Side-chain substitutions in a minibinder against a Deinococcus glyoxalase-family protein

The target is a Deinococcus glyoxalase/fosfomycin resistance/dioxygenase domain-containing protein: MHLHPYLGFGGQAREALEFYQSCLGGTLDLMTVADSPVAAQIPAHMQGHILHGSLSSGPLTLSASDMTEDVGRTHSVTLALTTHDADHARQVFGALAQGGAVTHPLSPSFWGGTFGQLTDRYGHHWMMNVLPQP

The starting minibinder has 92 residues: GSEWRRRADEVLEKVDEEIDELIEELLEKGLSPEEIIRILEYRFYRKLMSVYIGGFIDDSVYDEEFDREMVEHFERLDEKIEKAKEKLKRRQ

The two are predicted to dock like this:
């Protein structure tokens, strides 16, 4: 059993996944409605929408669609990144915050790591946890 | 197996149950027929597409019959939306 985020958009899924790729690295796999077996049955204005897209970067998987049911936004979910690589973490944290807001700057914590929080340009919440080197 | 088929059938039933009330609500809010059709399409095509995506990404469910049956469900949705377009046309 595996768990990963599946993000819903109303037309921005390609842009969002490309942005996340620029922040996190990895490989994109994108399918539009137009390229799908059901394309002929979908209204013309939806043909360019992302039916299913996925970003894979090592153990990280992040998926998105413009075509999932609109269930509204939630503020109770934060996507957590954990790493031992402090320099990479600082780079990724800064990149994700572009066009968004840092809500807790990356700072040393009393438990020995480094911690920060941000809200990205799409309204998704992130935290970065940098573990001490083993 | 039949879970995706049951969910797809439920979407089509909800269209039958909800579409007239939704149209009346949106007309009362002052939306144009074009705006109303876009809302109907966004609501119902995305609902049915969510069923398709769920089966599509599950290798244990996905096969050639899945695609063909989902096409038939979308065709039935198309018919319901076309009826709604005709209703809105008559109200002009």
């Amino acid at each position: 059993m595996h768990l990963h985020p599946y993000l819903g958009f109303g037309g921005q899924a390609r842009e969002a996944l490309e942005f996340y790729q620029s922040c996190l690295g990895g490989t994109l796999d994108l399918m539009t409605v137009a390229d799908s077996p059901v394309a002929a049955q979908i209204p013309a204005h939806m043909q360019g929408h992302i039916l299913h897209g996925s970003l894979s970067s090592g153990p990280l998987t992040l998926s998105a669609s413009d075509m999932t049911e609109d269930v509204g936004r939630t503020h109770s979910v934060t996507l957590a990144l954990t790493t031992h690589d402090a320099d990479h973490a600082r780079q990724v944290f800064g990149a994700l915050a572009q066009g968004g807001a840092v809500t807790h700057p990356l700072s040393p914590s009393f438990w020995g790591g480094t911690f920060g929080q941000l809200t990205d340009r799409y309204g998704h919440h992130w935290m970065m946890n940098v573990l001490p080197q083993p | 197996g039949s879970e995706w088929r049951r969910r797809a059938d439920e979407v089509l039933e909800k269209v039958d149950e909800e579409i007239d009330e939704l149209i009346e609500e949106l007309l009362e809010k002052g939306l144009s027929p074009e705006e109303i059709i876009r809302i109907l399409e966004y609501r119902f095509y995305r609902k049915l597409m969510s069923v398709y995506i769920g089966g599509f990404i599950d290798d244990s469910v996905y096969d050639e019959e899945f695609d063909r049956e989902m096409v038939e469900h979308f065709e039935r949705l198309d018919e319901k939306i076309e009826k709604a377009k005709e209703k809105l046309k008559r109200r002009q």

The site includes a largely hydrophobic stretch of the target from Pro37 to Met46, strand residues such as Leu51 and His52, and an acidic loop from Asp66 to Asp70. The binder faces it with helices 2 and 3. Every structure and effect on binding here comes from computation, not experiment. Each round makes two substitutions in the running best, initially the starting design, and substituted residues are always the binder's.

Round 1 changes arginine 46 to serine and tyrosine 52 to tryptophan, both on helix 2. Arg46 hydrogen-bonds to the target backbone at Phe9 and Thr68, while Tyr52 rests on target Val38 and Leu51. The predicted result is a large setback. No reliable pose emerges, but serine is probably too short to reach that backbone, and tryptophan may be too bulky.

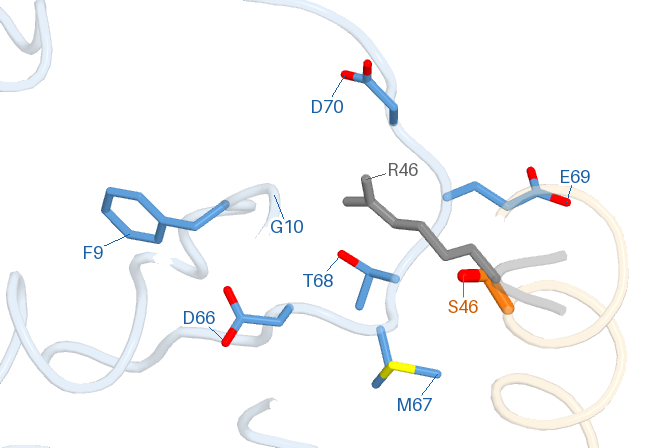
Arginine 46 to serine, with the old side chain gray, the new one orange, and target residues including Phe9, Met67 and Thr68 blue. Throughout, dashed lines are the polar contacts of just the one model drawn; only those that persist from model to model count as bonds in the text.

Round 2 changes arginine 38 to glycine on helix 2 and aspartate 67 to leucine on helix 3. They touch target His45 and Pro37, respectively. This binder is expected to bind about as tightly as the running best, which stays. Gly38 loses its contact and Leu67 keeps its own. Binder Phe56 gains packing while binder Met49 and Tyr52 lose some, so the effects may cancel.

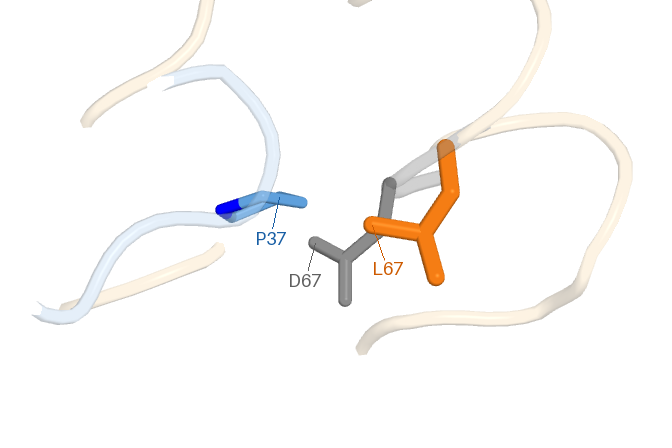
Aspartate 67 to leucine, beside target Pro37.

Round 3 changes isoleucine 57 to leucine on helix 2 and valine 71 to isoleucine on helix 3. Ile57 touches target His52, and Val71 meets target Val38 and Gln41. What follows is a predicted enhancement, and both substitutions carry forward. Leu57 adds target Tyr6, Ile71 keeps only Gln41, and binder Phe56 leaves His52. Leucine's different branching may suit the aromatic Tyr6, though either substitution could be responsible.

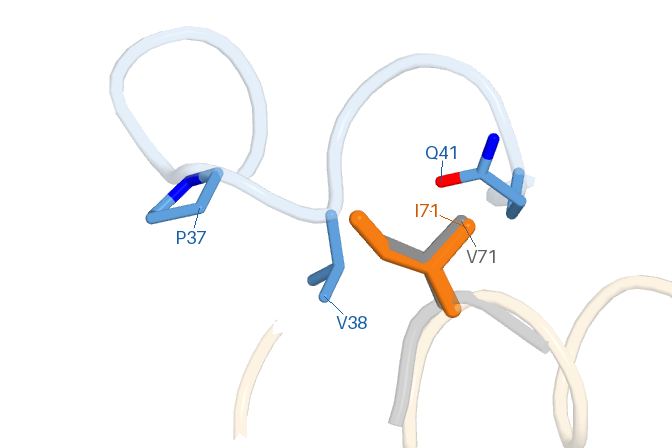
Valine 71 to isoleucine, near target Pro37, Val38 and Gln41.

Round 4 changes tyrosine 45 and tyrosine 52 to methionine. Tyr45, on helix 2, covers target Ile42, Pro43 and Met46, and Tyr52 touches target Val38. As modelled, this binder binds far more weakly than the running best. Its placement is uncertain, but flexible methionines plausibly make poor replacements for broad, rigid rings.

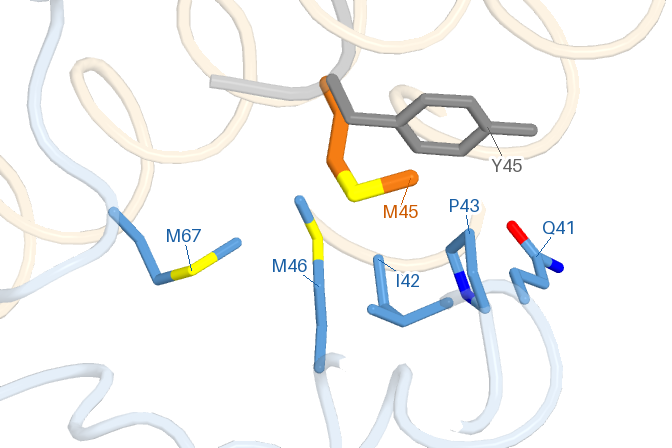
Tyrosine 45 to methionine, near target Ile42, Pro43 and Met46.

Round 5 changes lysine 47 to histidine and isoleucine 53 to tyrosine, both on helix 2. Lys47 forms a salt bridge with target Glu69, and Ile53 sits against target Leu51 and Met67. The pair greatly hinders predicted binding and leaves no dependable pose. A mostly neutral histidine would weaken the charge pairing, and tyrosine may crowd the hydrophobic patch.

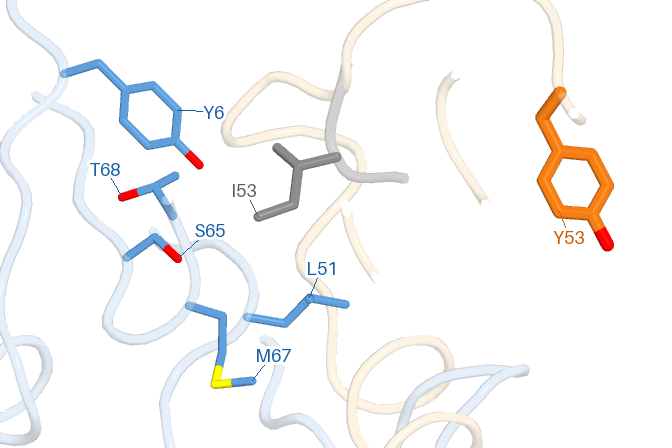
Isoleucine 53 to tyrosine, laid onto the earlier pose near target Leu51 and Met67.

Round 6 changes tyrosine 42 to phenylalanine and tyrosine 45 to serine. Tyr42, on helix 2, only grazes target Gly10, Met46 and Asp70, whereas Tyr45 lies across target Ile42, Pro43 and Met46. Computed binding is badly hurt. Phe42 meets target Met46 and His49, but Ser45 retains only Met46. Uncovering Ile42 and Pro43 seems the likelier cause, consistent with round 4.

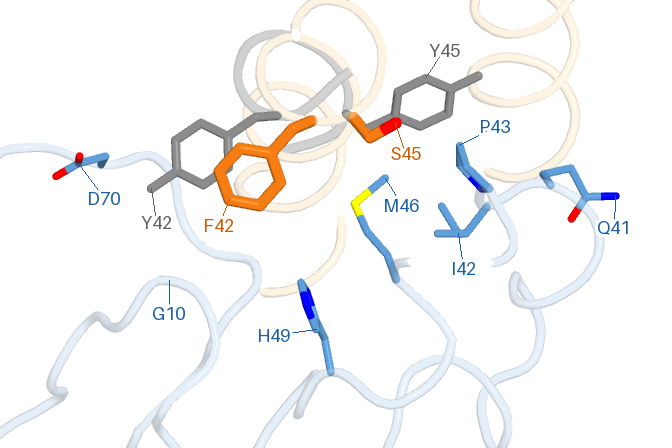
Tyrosine 42 to phenylalanine and tyrosine 45 to serine, near target Ile42, Pro43, Met46 and His49.

Round 7 changes lysine 47 to arginine and phenylalanine 74 to tryptophan. Lys47 pairs with target Glu69, and Phe74, on helix 3, contacts target Val38, Gln41 and Ile42. In short, the prediction is a major setback, without a trustworthy pose. Arginine preserves the charge, so suspicion falls on the larger tryptophan ring.

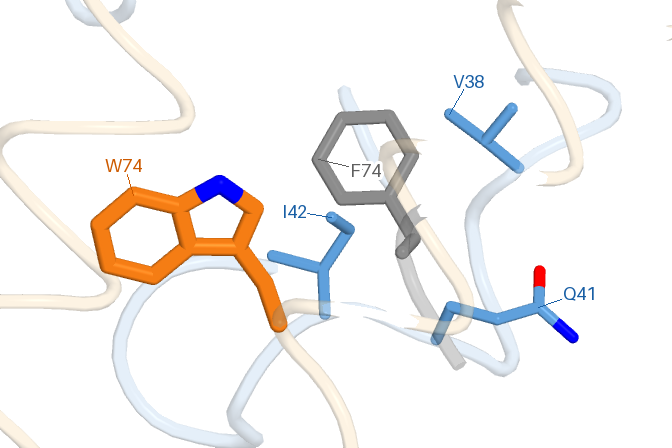
Phenylalanine 74 to tryptophan, laid onto the earlier pose near target Val38, Gln41 and Ile42.

Round 8 changes lysine 47 to histidine and isoleucine 71 to asparagine. Their target partners are Glu69 and Gln41, respectively. The variant is expected to bind much less tightly. His47 trades the salt bridge for a hydrogen bond, binder Ser50 loses its bond to the Glu69 backbone, and Asn71 only brushes target Val38 and Gln41. Both lost charge and thinner hydrophobic packing may contribute.

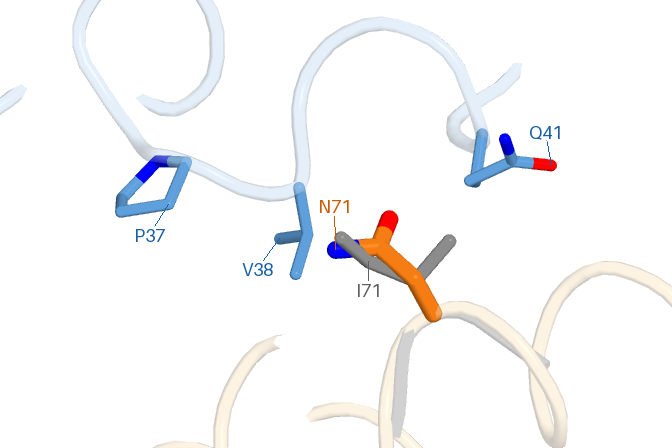
Isoleucine 71 to asparagine, near target Pro37, Val38 and Gln41.

Round 9 changes phenylalanine 56 to leucine and leucine 57 to aspartate. These helix 2 neighbours touch the target at Met31 and at Tyr6 and His52, respectively. Essentially no net effect is predicted, so the running best stays. Leu56 just skims target Leu51, and Asp57 has no stable partner. This end of the interface appears tolerant, which cautions against crediting Leu57 alone for round 3.

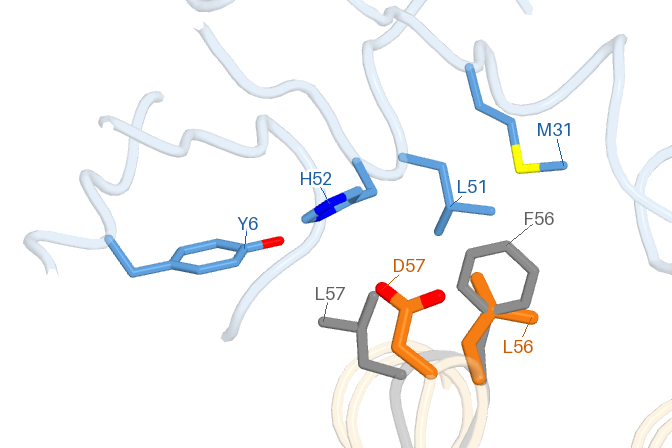
Phenylalanine 56 to leucine and leucine 57 to aspartate, near target Tyr6, Met31, Leu51 and His52.

Round 10 changes glutamate 41 to isoleucine and leucine 57 to histidine. Glu41, on helix 2, touches target Pro43 and hydrogen-bonds to target His45, while Leu57 meets target Tyr6 and His52. Modelled binding is far weaker than for the running best, and the binder cannot be placed reliably. Since position 57 tolerates aspartate in round 9, isoleucine's inability to bond to His45 is the likelier explanation.

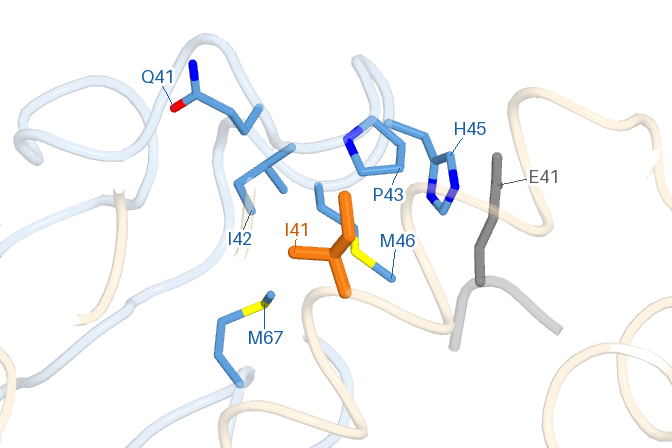
Glutamate 41 to isoleucine, laid onto the earlier pose near target Pro43 and His45.

Round 11 changes arginine 46 to valine and leucine 57 to glutamine. Arg46 bonds to the target backbone at Phe9, Asp66 and Thr68, and Leu57 leans on target Tyr6 and His52. These substitutions severely hinder predicted binding, and the pose is unresolved. Valine has no side-chain hydrogen-bond donors, so losing arginine probably matters most.

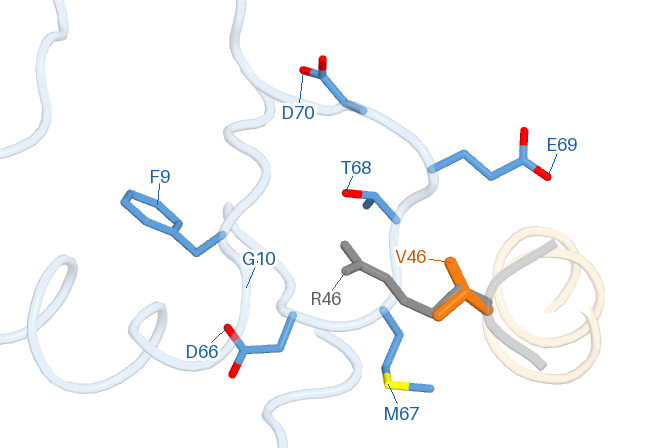
Arginine 46 to valine, near target Phe9, Asp66, Met67 and Thr68.

Round 12 changes glutamate 41 to lysine and arginine 46 to proline. Glu41 bonds to target His45, and Arg46 to the same backbone groups. The pair sharply hurts computed binding, giving no credible pose. Both polar attachments are presumably lost, and proline may also distort helix 2.

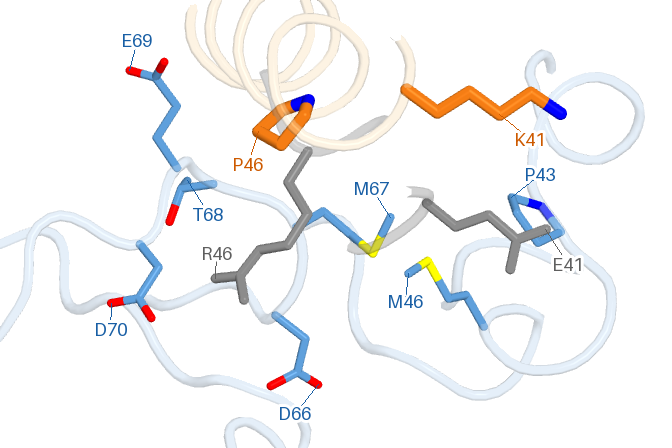
Arginine 46 to proline and glutamate 41 to lysine, near target Pro43, Met46 and Asp66 through Asp70.

Round 13 changes lysine 47 to arginine and phenylalanine 74 to leucine. Lys47 pairs with target Glu69, and Phe74 rests on target Val38, Gln41 and Ile42. The predicted result is an improvement, and both are kept. The new residues preserve those contacts, while target Leu51 gains binder Tyr52 and loses binder Met49. Round 7 differs only at position 74, so the predictions clearly prefer leucine to tryptophan there, probably for its size. The gain over the running best could come from either substitution.

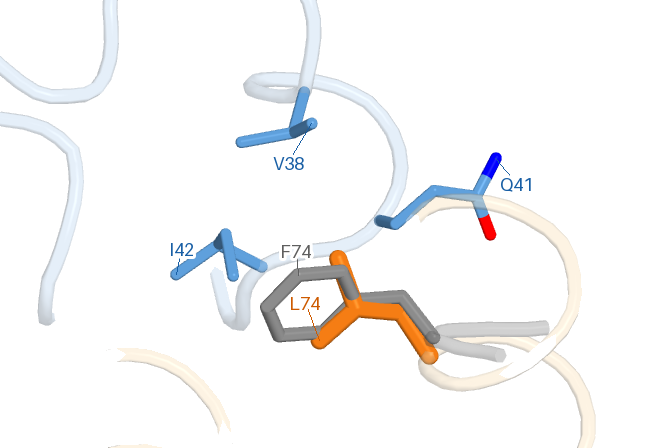
Phenylalanine 74 to leucine, near target Val38, Gln41 and Ile42.

Round 14 changes arginine 38 to glutamine and glutamate 75 to leucine. Arg38 lies against target His45, and Glu75, on helix 3, hardly reaches target Gln41. Binding is expected to be about as tight as before, and neither is kept. Gln38 lets go of His45 while Leu75 settles against Gln41, possibly an even trade.

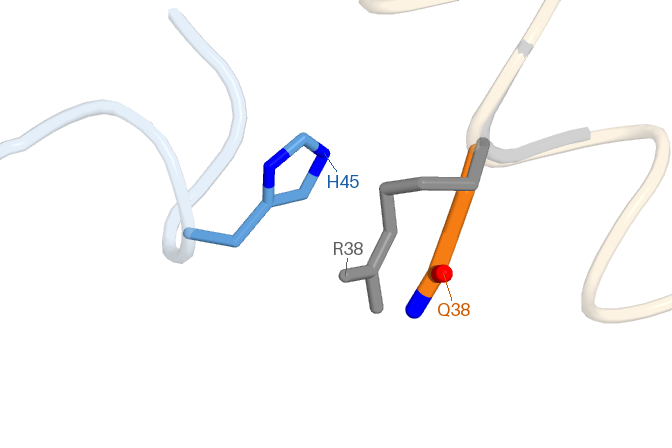
Arginine 38 to glutamine, beside target His45.

Round 15 changes aspartate 67 and glutamate 69 to leucine on helix 3. Asp67 touches target Pro37, while the binder's Glu69 has no lasting target contact. What follows is a large predicted impairment. Contacts at both positions are unchanged and do not explain it. Elsewhere some packing is gained, but binder Met49 and Tyr52 leave target Val38, suggesting an indirect shift.

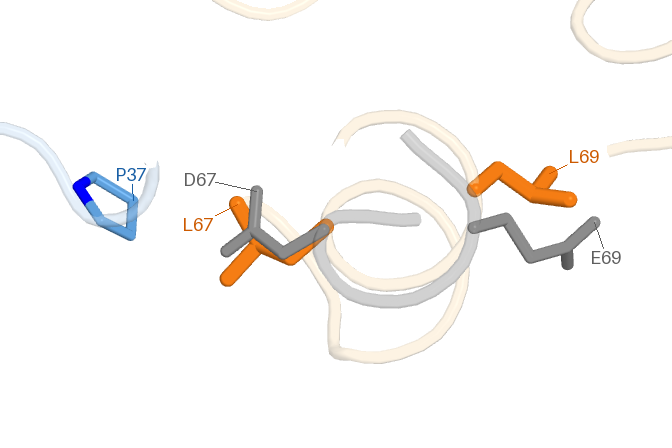
Aspartate 67 and glutamate 69 to leucine, with target Pro37.

Round 16 changes tyrosine 52 to phenylalanine and isoleucine 71 to threonine. Both touch target Val38, with Tyr52 also on target Leu51 and Ile71 on target Gln41. This binder is computed to bind far more weakly than the running best. Phe52 makes no consistent contact, Thr71 keeps only Gln41, and binder Met49 leaves target Val38 and Ile42. Lost hydrophobic cover around Val38 is a plausible cause.

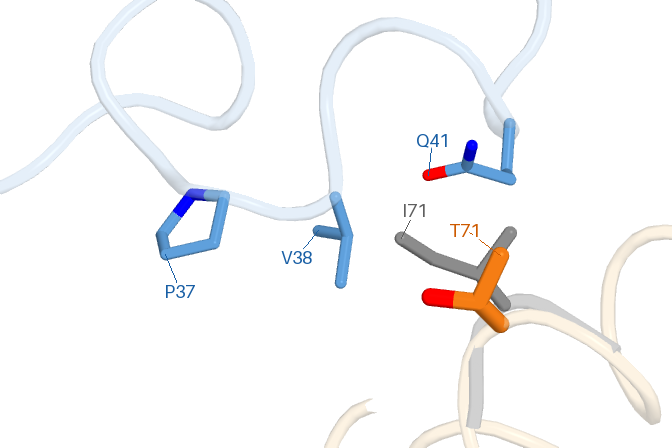
Isoleucine 71 to threonine, near target Pro37, Val38 and Gln41.

Round 17 changes arginine 47 to methionine and serine 50 to aspartate. From helix 2, both hold target Glu69, Arg47 by its side chain and Ser50 by its backbone. The pair strongly hinders modelled binding, with no convincing pose. Removing a positive charge and adding a negative one probably repels the acidic loop.

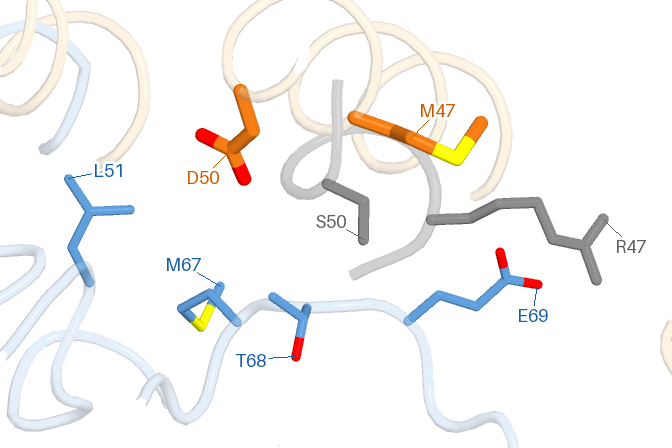
Serine 50 to aspartate and arginine 47 to methionine, laid onto the earlier pose near target Met67, Thr68 and Glu69.

Round 18 changes tyrosine 42 to aspartate and methionine 70 to phenylalanine. Tyr42 now touches target Gly10 and Asp70, while Met70, on helix 3, has no regular target partner. The substitutions help predicted binding and are kept. Asp42 hydrogen-bonds to target His45 and touches target Met46, while Phe70 still lacks a partner. The new bond may explain the gain, though Phe70 could act within the binder.

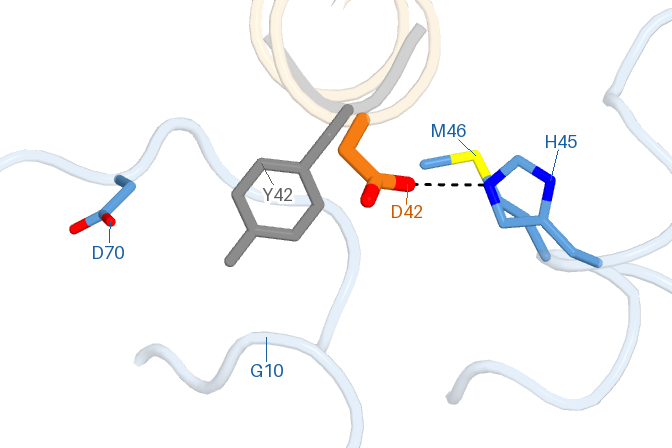
Tyrosine 42 to aspartate, near target Gly10, His45, Met46 and Asp70.

The overall best is the round 18 design, carrying Asp42, Arg47, Leu57, Phe70, Ile71 and Leu74. Its interface is modelled with confidence, and its predicted binding is far better than the starting design's.

Its sequence is: GSEWRRRADEVLEKVDEEIDELIEELLEKGLSPEEIIRILEDRFYRRLMSVYIGGFLDDSVYDEEFDREFIEHLERLDEKIEKAKEKLKRRQ

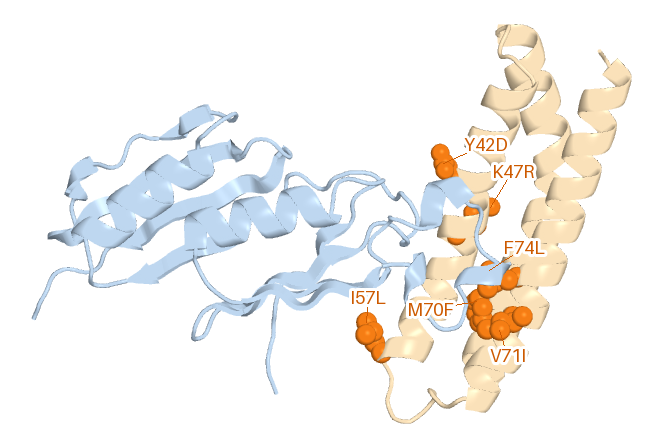
The final complex, with the target pale blue, the binder pale orange and side chains that differ from the start as orange spheres.

Because substitutions come in pairs, most single-position preferences are inferences. The predictions favor a binder that grips the target's acidic loop with Arg46 for backbone hydrogen bonds, a positive residue at 47 and a small hydrogen-bonding serine at 50. They also favor carboxylates at binder positions 41 and 42 facing target His45.

For the hydrophobic surface formed by target Val38, Ile42, Pro43, Met46, Leu51 and Met67, they favor binder tyrosines at 45 and 52 and medium-sized nonpolar residues at 49, 53, 71 and 74. Binder positions 38, 56, 57 and 75 look more forgiving. The predictions argue against replacing Arg46 or either of those tyrosines, adding negative charge beside the acidic loop, placing a polar residue at 71, or introducing tyrosine at 53 or tryptophan at 74.